# Substitutions in a minibinder against L-2,4-diaminobutyric acid acetyltransferase

The target is L-2,4-diaminobutyric acid acetyltransferase from Paenibacillus.

Target sequence: MDIRSICKGDASRILRFVEQCGPYVVAHNLYVYWMLENYYASTCKVVEIDNEIIGFVSGMPSADKLSLFIWQICIHQDYRNQGIATLLLDSSIFSAREKGYQFMDLTISKGNMASQMFFEKYVQTKQISIVEKLEQNIGDSTEIIFKYRL

Starting binder sequence: MTLKEITKEKLKDFKDFTPKEKEEAFKEIGKEVAKKVKKNGSLTKKEKEEVYELLLDAAEDLVDESGGIQTKEAKKINKALGKLVFLVKNN

Predicted complex (target, then binder):
């Protein structure tokens, strides 16, 4: 099982993987994953088993470059509840600290209870301190915006 | 049967459930929790912790974040889960 940054040629593989993550995730068009591999590769990671992608996390630097924004995370449904989401987040945080990011930012839809429960447990277990928690209406969605200190 | 045993049974093989079955499992657990609250007036601290931990395990199967966008199926499942978590925490 290998965790690595994404690279050139990954976009179509990642899109197919996201499309197969079951009925809960929205796959974006190929252009989004192409953009990630070409402009944000160092902040996105995959986990592979036997050359099959089974997990993906994307992130982007904030405009002031102080935060790593975690955007999309998907785990293959046959590999869930095995700590793989935790491994991806741990790897992303380690890389973010190494590169000098001060914060990890993420948004979770107010109606996404499963993700709220997961991230609450994750940060509690890792003893990661919250700096800010806001709610904001963004389009038709109410988002909870979290900022954590790294 | 304890709430722990009921919850564990309703979530058995949860990974293999269809989206509708996942939604219904949370609703069915909610009905059983409501019955216990009606009978006993409240849940014990142990009951709350045990049920919540099982719901957390099931929630990890559902973890996905796509920039604030959820499918219709995910929204229904999370609505049922949210109601259940509220019931457990507030009784």
């Amino acid at each position: 099982m290998d965790i690595r940054s994404i690279c050139k040629g990954d976009a179509s593989r990642i899109l197919r993987f996201v499309e197969q993550c079951g009925p809960y995730v929205v796959a974006h068009n190929l252009y989004v994953y192409w953009m990630l591999e070409n402009y944000y590769a160092s902040t996105c990671k995959v986990v592979e088993i036997d050359n099959e992608i089974i997990g993906f996390v994307s992130g982007m630097p904030s405009a002031d470059k102080l935060s790593l924004f975690i955007w999309q995370i998907c785990i293959h449904q046959d590999y869930r509840n095995q700590g793989i989401a935790t491994l991806l987040l741990d790897s992303s945080i380690f890389s973010a600290r190494e590169k000098g990011y001060q914060f990890m930012d993420l948004t979770i839809s107010k109606g996404n209870m499963a993700s709220q429960m997961f991230f609450e447990k994750y940060v509690q277990t890792k003893q990661i301190s919250i700096v800010e928690k806001l709610e904001q209406n963004i389009g038709d969605s109410t988002e909870i915006i979290f900022k954590y200190r790294l | 049967m304890t709430l722990k045993e009921i919850t564990k049974e309703k979530l058995k093989d949860f990974k293999d459930f269809t989206p509708k079955e996942k939604e219904e499992a949370f609703k069915e657990i909610g009905k059983e929790v409501a019955k216990k609250v009606k009978k006993n007036g409240s849940l014990t601290k142990k009951e709350k912790e045990e049920v919540y931990e099982l719901l957390l395990d099931a929630a990890e199967d559902l973890v996905d974040e796509s920039g604030g966008i959820q499918t219709k199926e995910a929204k229904k499942i999370n609505k049922a889960l949210g109601k259940l978590v509220f019931l457990v925490k507030n009784n």

All structures here are models of the binder with its target, and every binding outcome is predicted from them rather than measured.

## Helices 3 and 4

The first design changes binder Asp61 to Glu in helix 3, where the aspartate makes a backbone hydrogen bond with target Arg80. The prediction is that the variant will keep roughly the affinity of its parent, the starting binder. Glu61 retains that bond and also reaches target Asn81, hydrogen bonding to it. The extra reach seems to add little, and Asp61 stays.

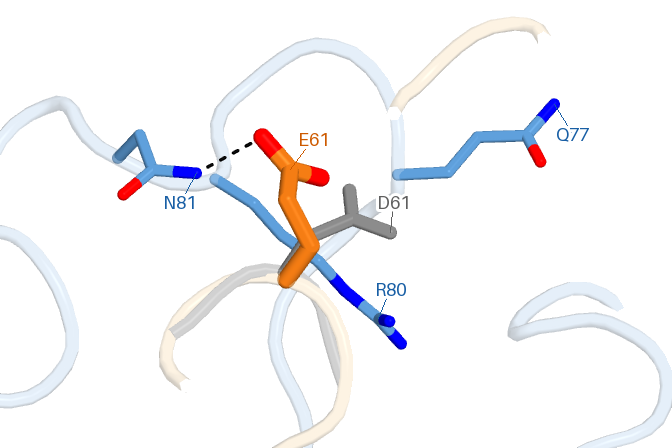
Binder Asp61 to Glu near target Gln77, Arg80 and Asn81, with the old side chain gray, the new one orange and target residues blue. These views use one predicted model apiece and draw its polar contacts as dashes; the discussion ignores those that don't recur across predictions.

Next comes Asn78 to Ser in binder helix 4. The asparagine rests against target Asn112 and hydrogen bonds to the backbone of Met113 and Ala114, at the start of a target helix. Against the parent, the variant is predicted to bind far more weakly. The model cannot place it reliably, so its contacts are unknown. Serine is probably too short to reach that backbone as the amide does.

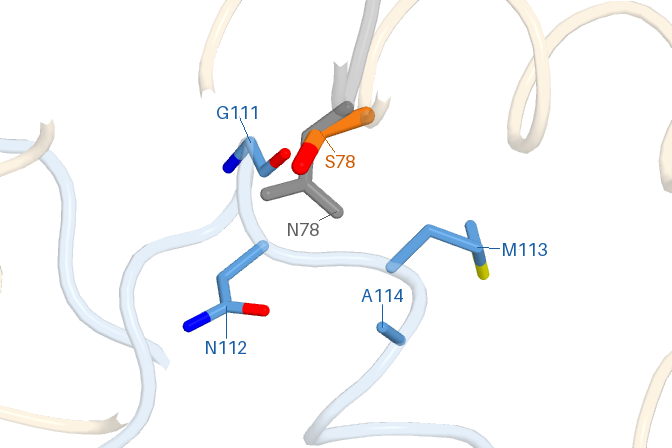
Binder Asn78 to Ser beside target Gly111, Asn112, Met113 and Ala114.

Also in helix 4, binder Glu73 only grazes target Pro23. For predicted binding, Glu73 to Ile is of little consequence. The isoleucine settles against Pro23, while binder Glu60 meets target Asn81 and binder Thr71 meets target Val25. A nonpolar side chain suits proline, but this contact may be too peripheral to matter. The parent is unchanged.

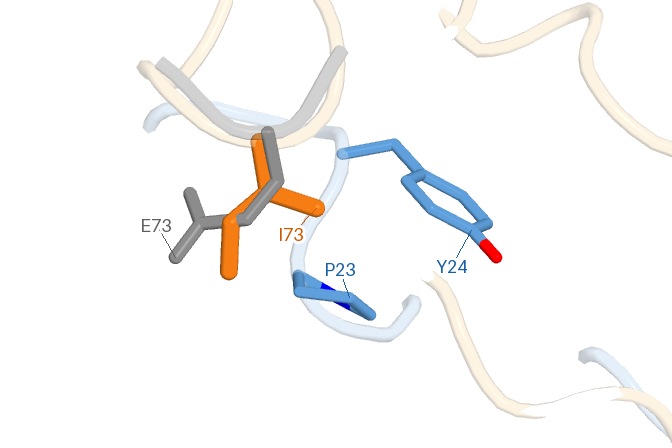
Binder Glu73 to Ile beside target Pro23 and Tyr24.

## The end of helix 3 and the following loop

This design takes binder Ile69 to Ala, in the loop between helices 3 and 4, where the isoleucine lies against target Val26. Benchmarked against the parent, it ranks higher for predicted binding. Alanine still touches Val26. Binder Glu60 gains contact with target Asn81, while binder Glu65 loses its backbone hydrogen bond to target Ile73. The contacts do not clearly explain the gain, though a smaller residue may let the loop settle more easily. This design becomes the parent.

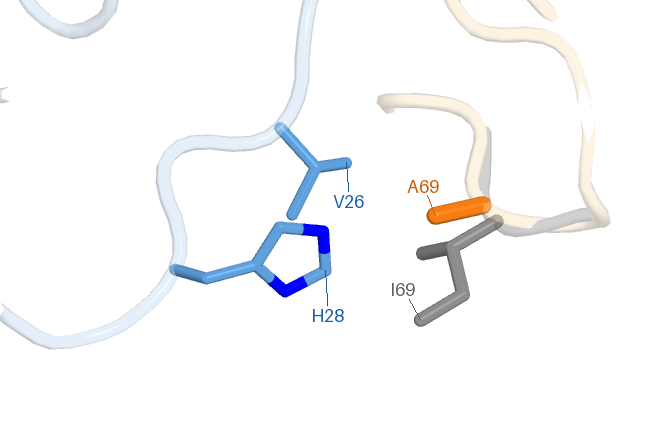
Binder Ile69 to Ala near target Val26 and His28.

Binder Asp64, late in helix 3, touches target Val25 and hydrogen bonds to target Asn112 and Ser115. Carrying Asp64 to Glu, the binder forms a stronger predicted interaction than the parent does.

The binder shifts on the target. Glu64 pairs backbone to backbone with target Ile75, lies against that residue, Arg80 and Ala85, and hydrogen bonds to the backbone of Asn81 and Ala85. Binder Val63 gains target Ala114 and Ser115, and binder Glu65 gains target Arg80. Binder Lys22 releases target Tyr24, and binder Glu60 releases target Asn81. The added methylene probably lets the carboxylate reach backbone NH groups where a target loop enters a helix, a favorable setting for negative charge. Glu64 is carried forward.

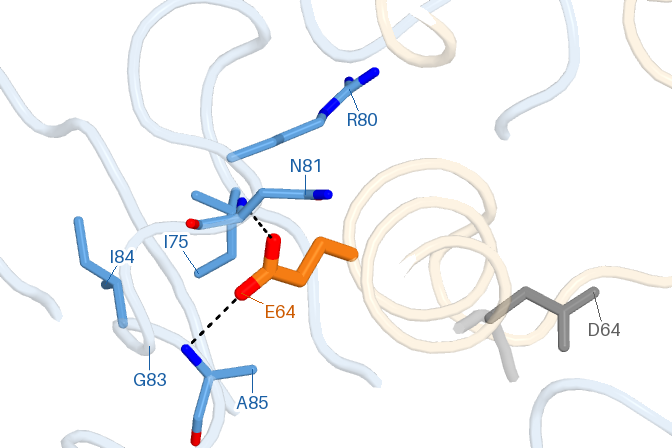
Binder Asp64 to Glu among target Ile75, Arg80, Asn81, Gly83, Ile84 and Ala85, with the old binder laid onto the new pose.

## Contacts with the target's strand and the Met113 helix

The next design combines Gly67 to Lys with Leu81 to Ser. In the parent, binder Gly67 in the loop shares a backbone hydrogen bond with target strand residue Ile73, and binder Leu81 in helix 4 sits against target Met113, Ala114 and Met117. The expectation is that the variant will lose a great deal of affinity. No trustworthy arrangement of the complex emerges. Lysine could crowd the strand, and serine gives up a hydrophobic surface, but their effects cannot be separated.

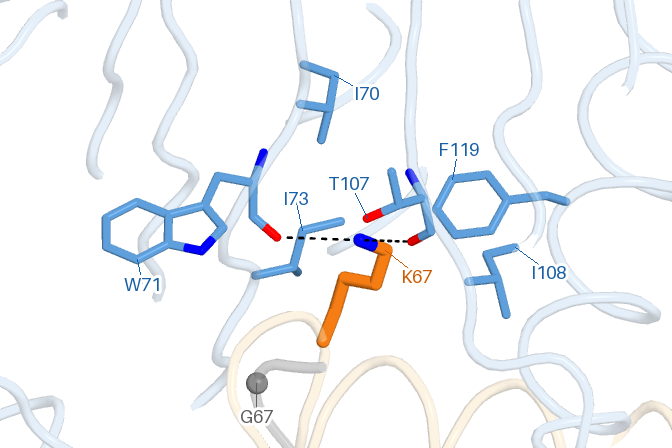
Binder Gly67 to Lys near target Ile70, Trp71, Ile73, Thr107, Ile108 and Phe119.

Another pairs Tyr52 to Leu with Asn78 to Thr. Binder Tyr52 in helix 3 leans on target Met117, and binder Asn78 holds the backbone of target Met113 and Ala114. Set beside the parent, this variant is predicted to bind much more weakly. Both new side chains only skim the target. Binder Gly67 also loses its bond to target Ile73, and binder Gln70 leaves target Asn112. The result fits a need for the amide at 78, as serine suggests, although Leu52 may share the blame.

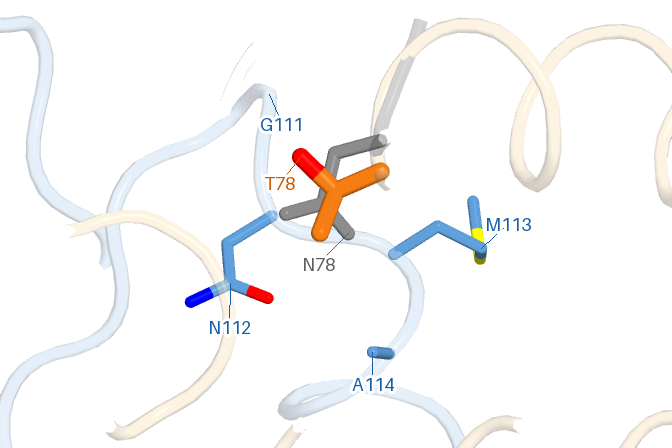
Binder Asn78 to Thr beside target Gly111, Asn112, Met113 and Ala114.

Binder Gly82 in helix 4 makes only faint contact with target Met113. In the prediction, Gly82 to Ala makes little difference to binding. The new methyl group meets Met113, but apparently buries too little surface to count. Gly82 stays.

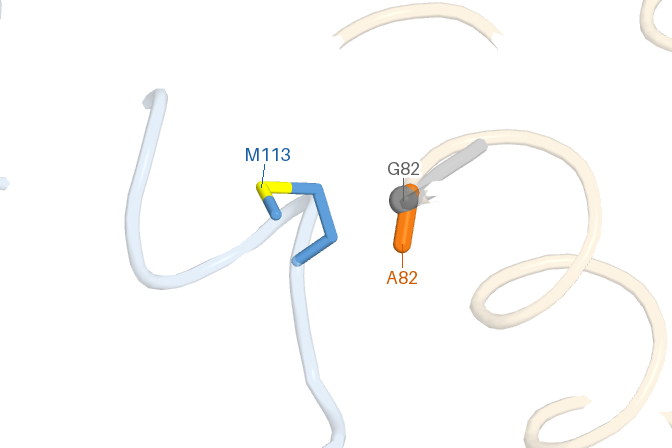
Binder Gly82 to Ala next to target Met113.

## Helix 3 and its adjoining loop

This design joins Tyr52 to Ile with Glu65 to Asp. Binder Tyr52 contacts target Met117, while binder Glu65, at the end of helix 3, touches target Tyr24 and forms a salt bridge with target Arg80. Compared with the parent, the variant ranks lower for predicted binding.

Ile52 has no lasting contact with the target. Asp65 keeps the salt bridge and adds a hydrogen bond to Tyr24. Binder Asp61 also pairs with Arg80, and binder Gln70 hydrogen bonds to target Asn112. Losing the aromatic ring against methionine may outweigh these polar gains, but neither substitution is tested alone. Both are dropped.

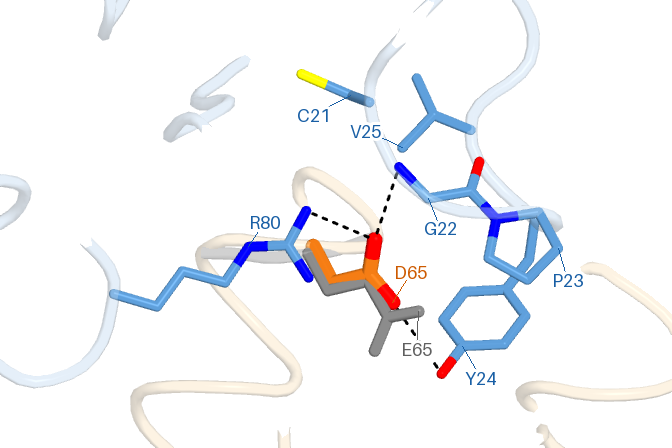
Binder Glu65 to Asp near target Cys21, Gly22, Pro23, Tyr24, Val25 and Arg80.

Binder Gly67, whose backbone bonds to target Ile73, now changes to Met by itself. With Met67, the modeled interaction is far weaker than the parent's. Methionine lies against target Ile73 and Phe119, but the backbone bond is gone. Binder Asp57 loses its bond to target Asn81, and binder Glu64 loses its bond to target Ala85. New bonds from binder Asp61 to target Asn81 and binder Thr71 to target Pro23 do not compensate. A long side chain probably pushes the loop off the strand, which would also fit the lysine design.

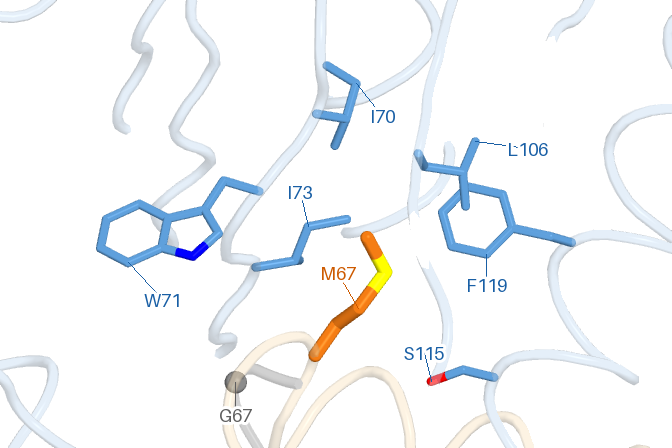
Binder Gly67 to Met among target Ile70, Trp71, Ile73, Leu106, Ser115 and Phe119.

In helix 3, binder Glu60 hydrogen bonds to the backbone of target Gly83 and rests against target Phe118. With Glu60 to Gln, the binder is expected to lose affinity. Glutamine keeps the Phe118 contact but not the Gly83 bond, and binder Asp57 loses its bond to target Asn81. Since the two side chains are nearly the same size, the likely cause is that a neutral amide accepts a backbone hydrogen bond less well than a carboxylate. Glu60 stays.

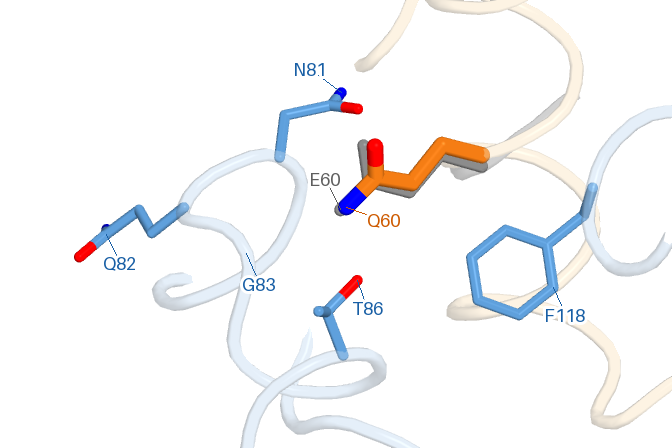
Binder Glu60 to Gln near target Asn81, Gln82, Gly83, Thr86 and Phe118.

Next is Glu65 to Phe, replacing the binder residue that touches target Tyr24 and pairs with target Arg80. Relative to the parent, this variant is predicted to bind far more weakly. The binder moves, and Phe65 lies against target Ile73 and Leu106, with a backbone bond to Ile73. Binder Glu64 loses its backbone pairing with target Ile75 and meets target Tyr24, and binder Val63 leaves target Ala114 and Ser115. Binder Lys22 and Asp61 regain bonds to target Tyr24 and Arg80, respectively. The bulky ring seems to find hydrophobic partners at the cost of the arrangement that came with Glu64.

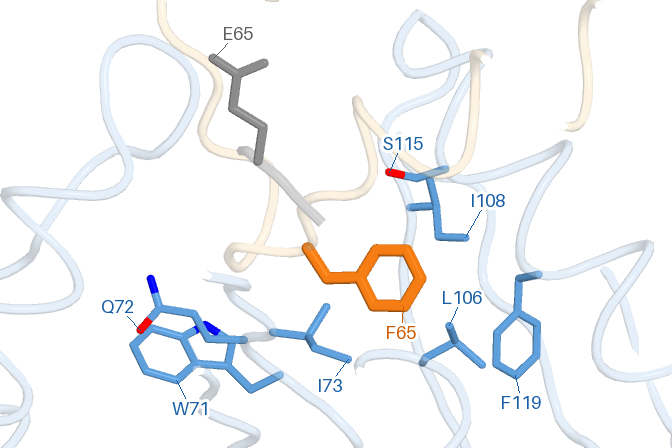
Binder Glu65 to Phe near target Trp71, Gln72, Ile73, Leu106, Ile108, Ser115 and Phe119, with the old binder laid onto the new pose.

## Around target Tyr24 and Gln77

This design combines Glu65 to Ala with Gln70 to Asp. Binder Glu65 contacts target Tyr24 and Arg80, and binder Gln70 in the loop touches target Asn112. For predicted binding, the pair is beneficial. Ala65 keeps the Tyr24 contact without the salt bridge, and Asp70 makes no consistent target contact. Binder Ala74 and Ile77 in helix 4 now close against Tyr24. A small residue at 65 may let that ring nestle into the binder, though neither substitution can be credited alone. Both enter the new parent.

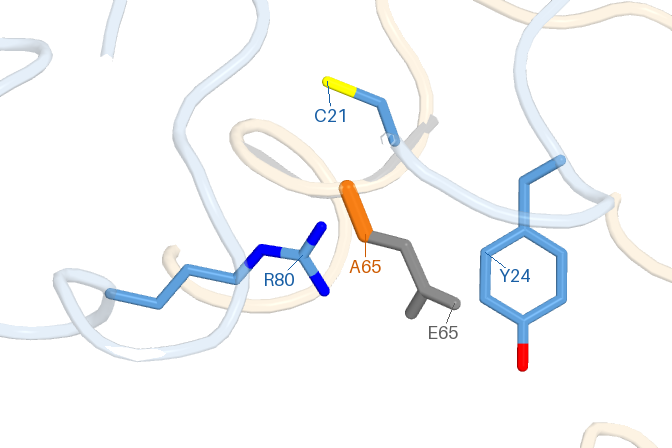
Binder Glu65 to Ala near target Cys21, Tyr24 and Arg80.

Binder Pro19 in helix 2 also touches target Tyr24. Measured against the parent only by prediction, the Pro19 to Ile variant ranks about equally for binding. Isoleucine contacts both Pro23 and Tyr24 of the target. Binder Lys22 gains a hydrogen bond to Tyr24, while binder Ala74 loses touch with it. These changes may offset each other, and Pro19 stays.

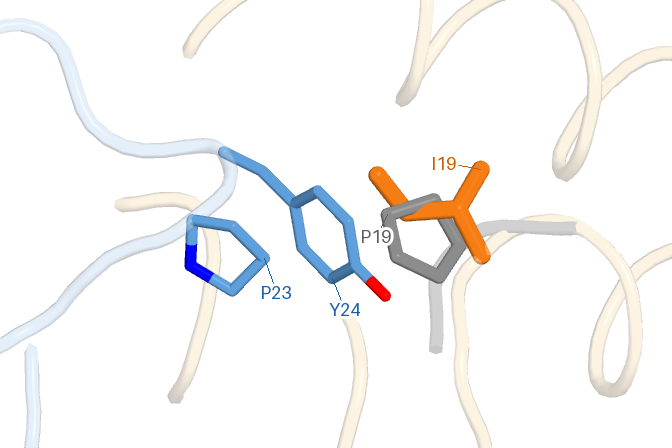
Binder Pro19 to Ile beside target Pro23 and Tyr24.

Binder Ala65, which sits against target Tyr24, is next changed to Ser. Carrying Ser65, the binder forms a predicted interaction that roughly matches the parent's. Serine keeps the Tyr24 contact and also touches target Arg80. Small size seems to matter more here than polarity. Ala65 is retained.

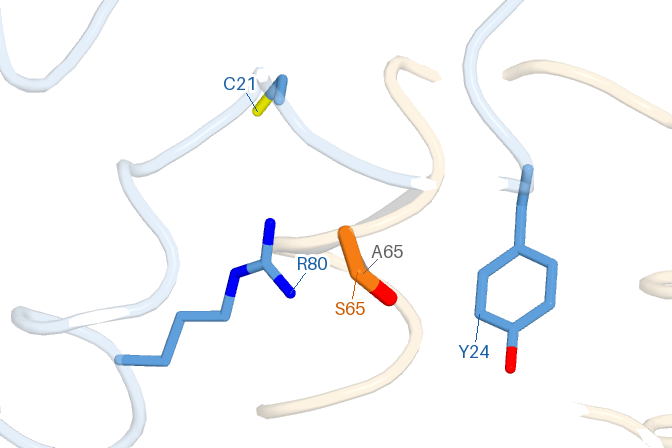
Binder Ala65 to Ser near target Cys21, Tyr24 and Arg80.

Binder Asp16, in a loop before helix 2, hydrogen bonds to target Gln77. With Asp16 to Asn, the prediction is that the variant will hold about the same affinity. Asparagine keeps the bond, which suggests that this neutral partner does not need a charge opposite it. Asp16 stays.

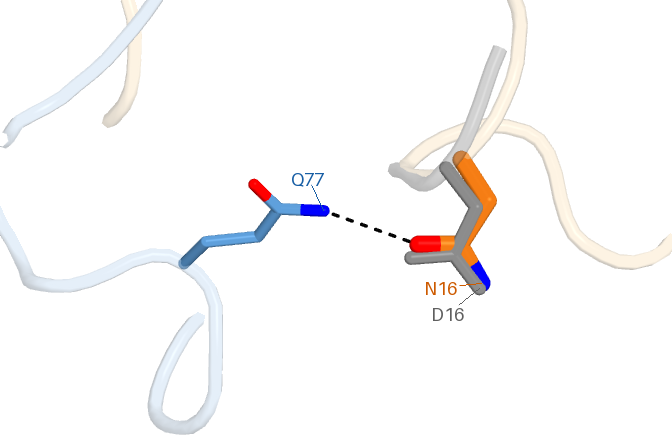
Binder Asp16 to Asn beside target Gln77.

## What the target wants from a binder

The best design carries Asp64 to Glu, Glu65 to Ala, Ile69 to Ala and Gln70 to Asp. It is predicted to bind far better than the starting binder, and its interface is modeled with confidence.

Final binder sequence: MTLKEITKEKLKDFKDFTPKEKEEAFKEIGKEVAKKVKKNGSLTKKEKEEVYELLLDAAEDLVEASGGADTKEAKKINKALGKLVFLVKNN

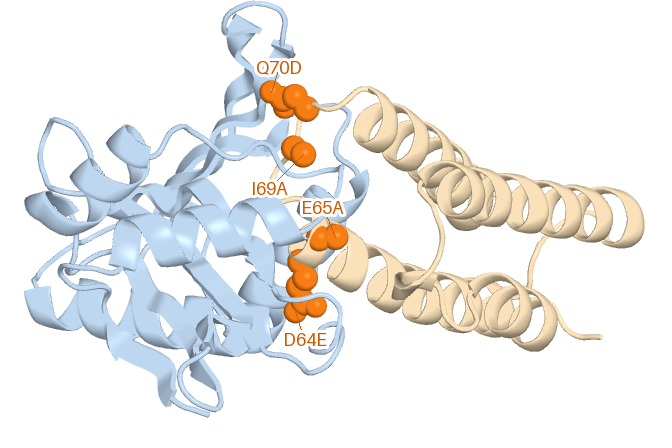
The whole final complex, with the target pale blue, the binder pale orange and side chains that differ from the start as orange spheres.

The predictions favor precise hydrogen bonding to the target's backbone. Binder position 64 does better with glutamate than aspartate, reaching target Asn81 and Ala85. Position 60 prefers a carboxylate for target Gly83, and position 78 prefers asparagine for target Met113 and Ala114.

They also favor compact residues around the binder's central loop: glycine at 67 against the target strand, alanine at 69, and alanine or serine at 65 beside target Tyr24, the latter two tested only alongside Asp70. Binder Tyr52, Leu56, Leu81 and Val85 cover target Met117 and its neighbors. Keeping large hydrophobic or aromatic side chains there looks prudent, although 52 and 81 change only in paired substitutions, and 56 and 85 are untested.

The models argue against bulk at binder positions 65 and 67, short hydroxyl side chains at 78, and a neutral amide at 60. Extra contacts at 19, 61, 73 and 82 bring no clear predicted gain, and the salt bridge from position 65 to target Arg80 appears dispensable.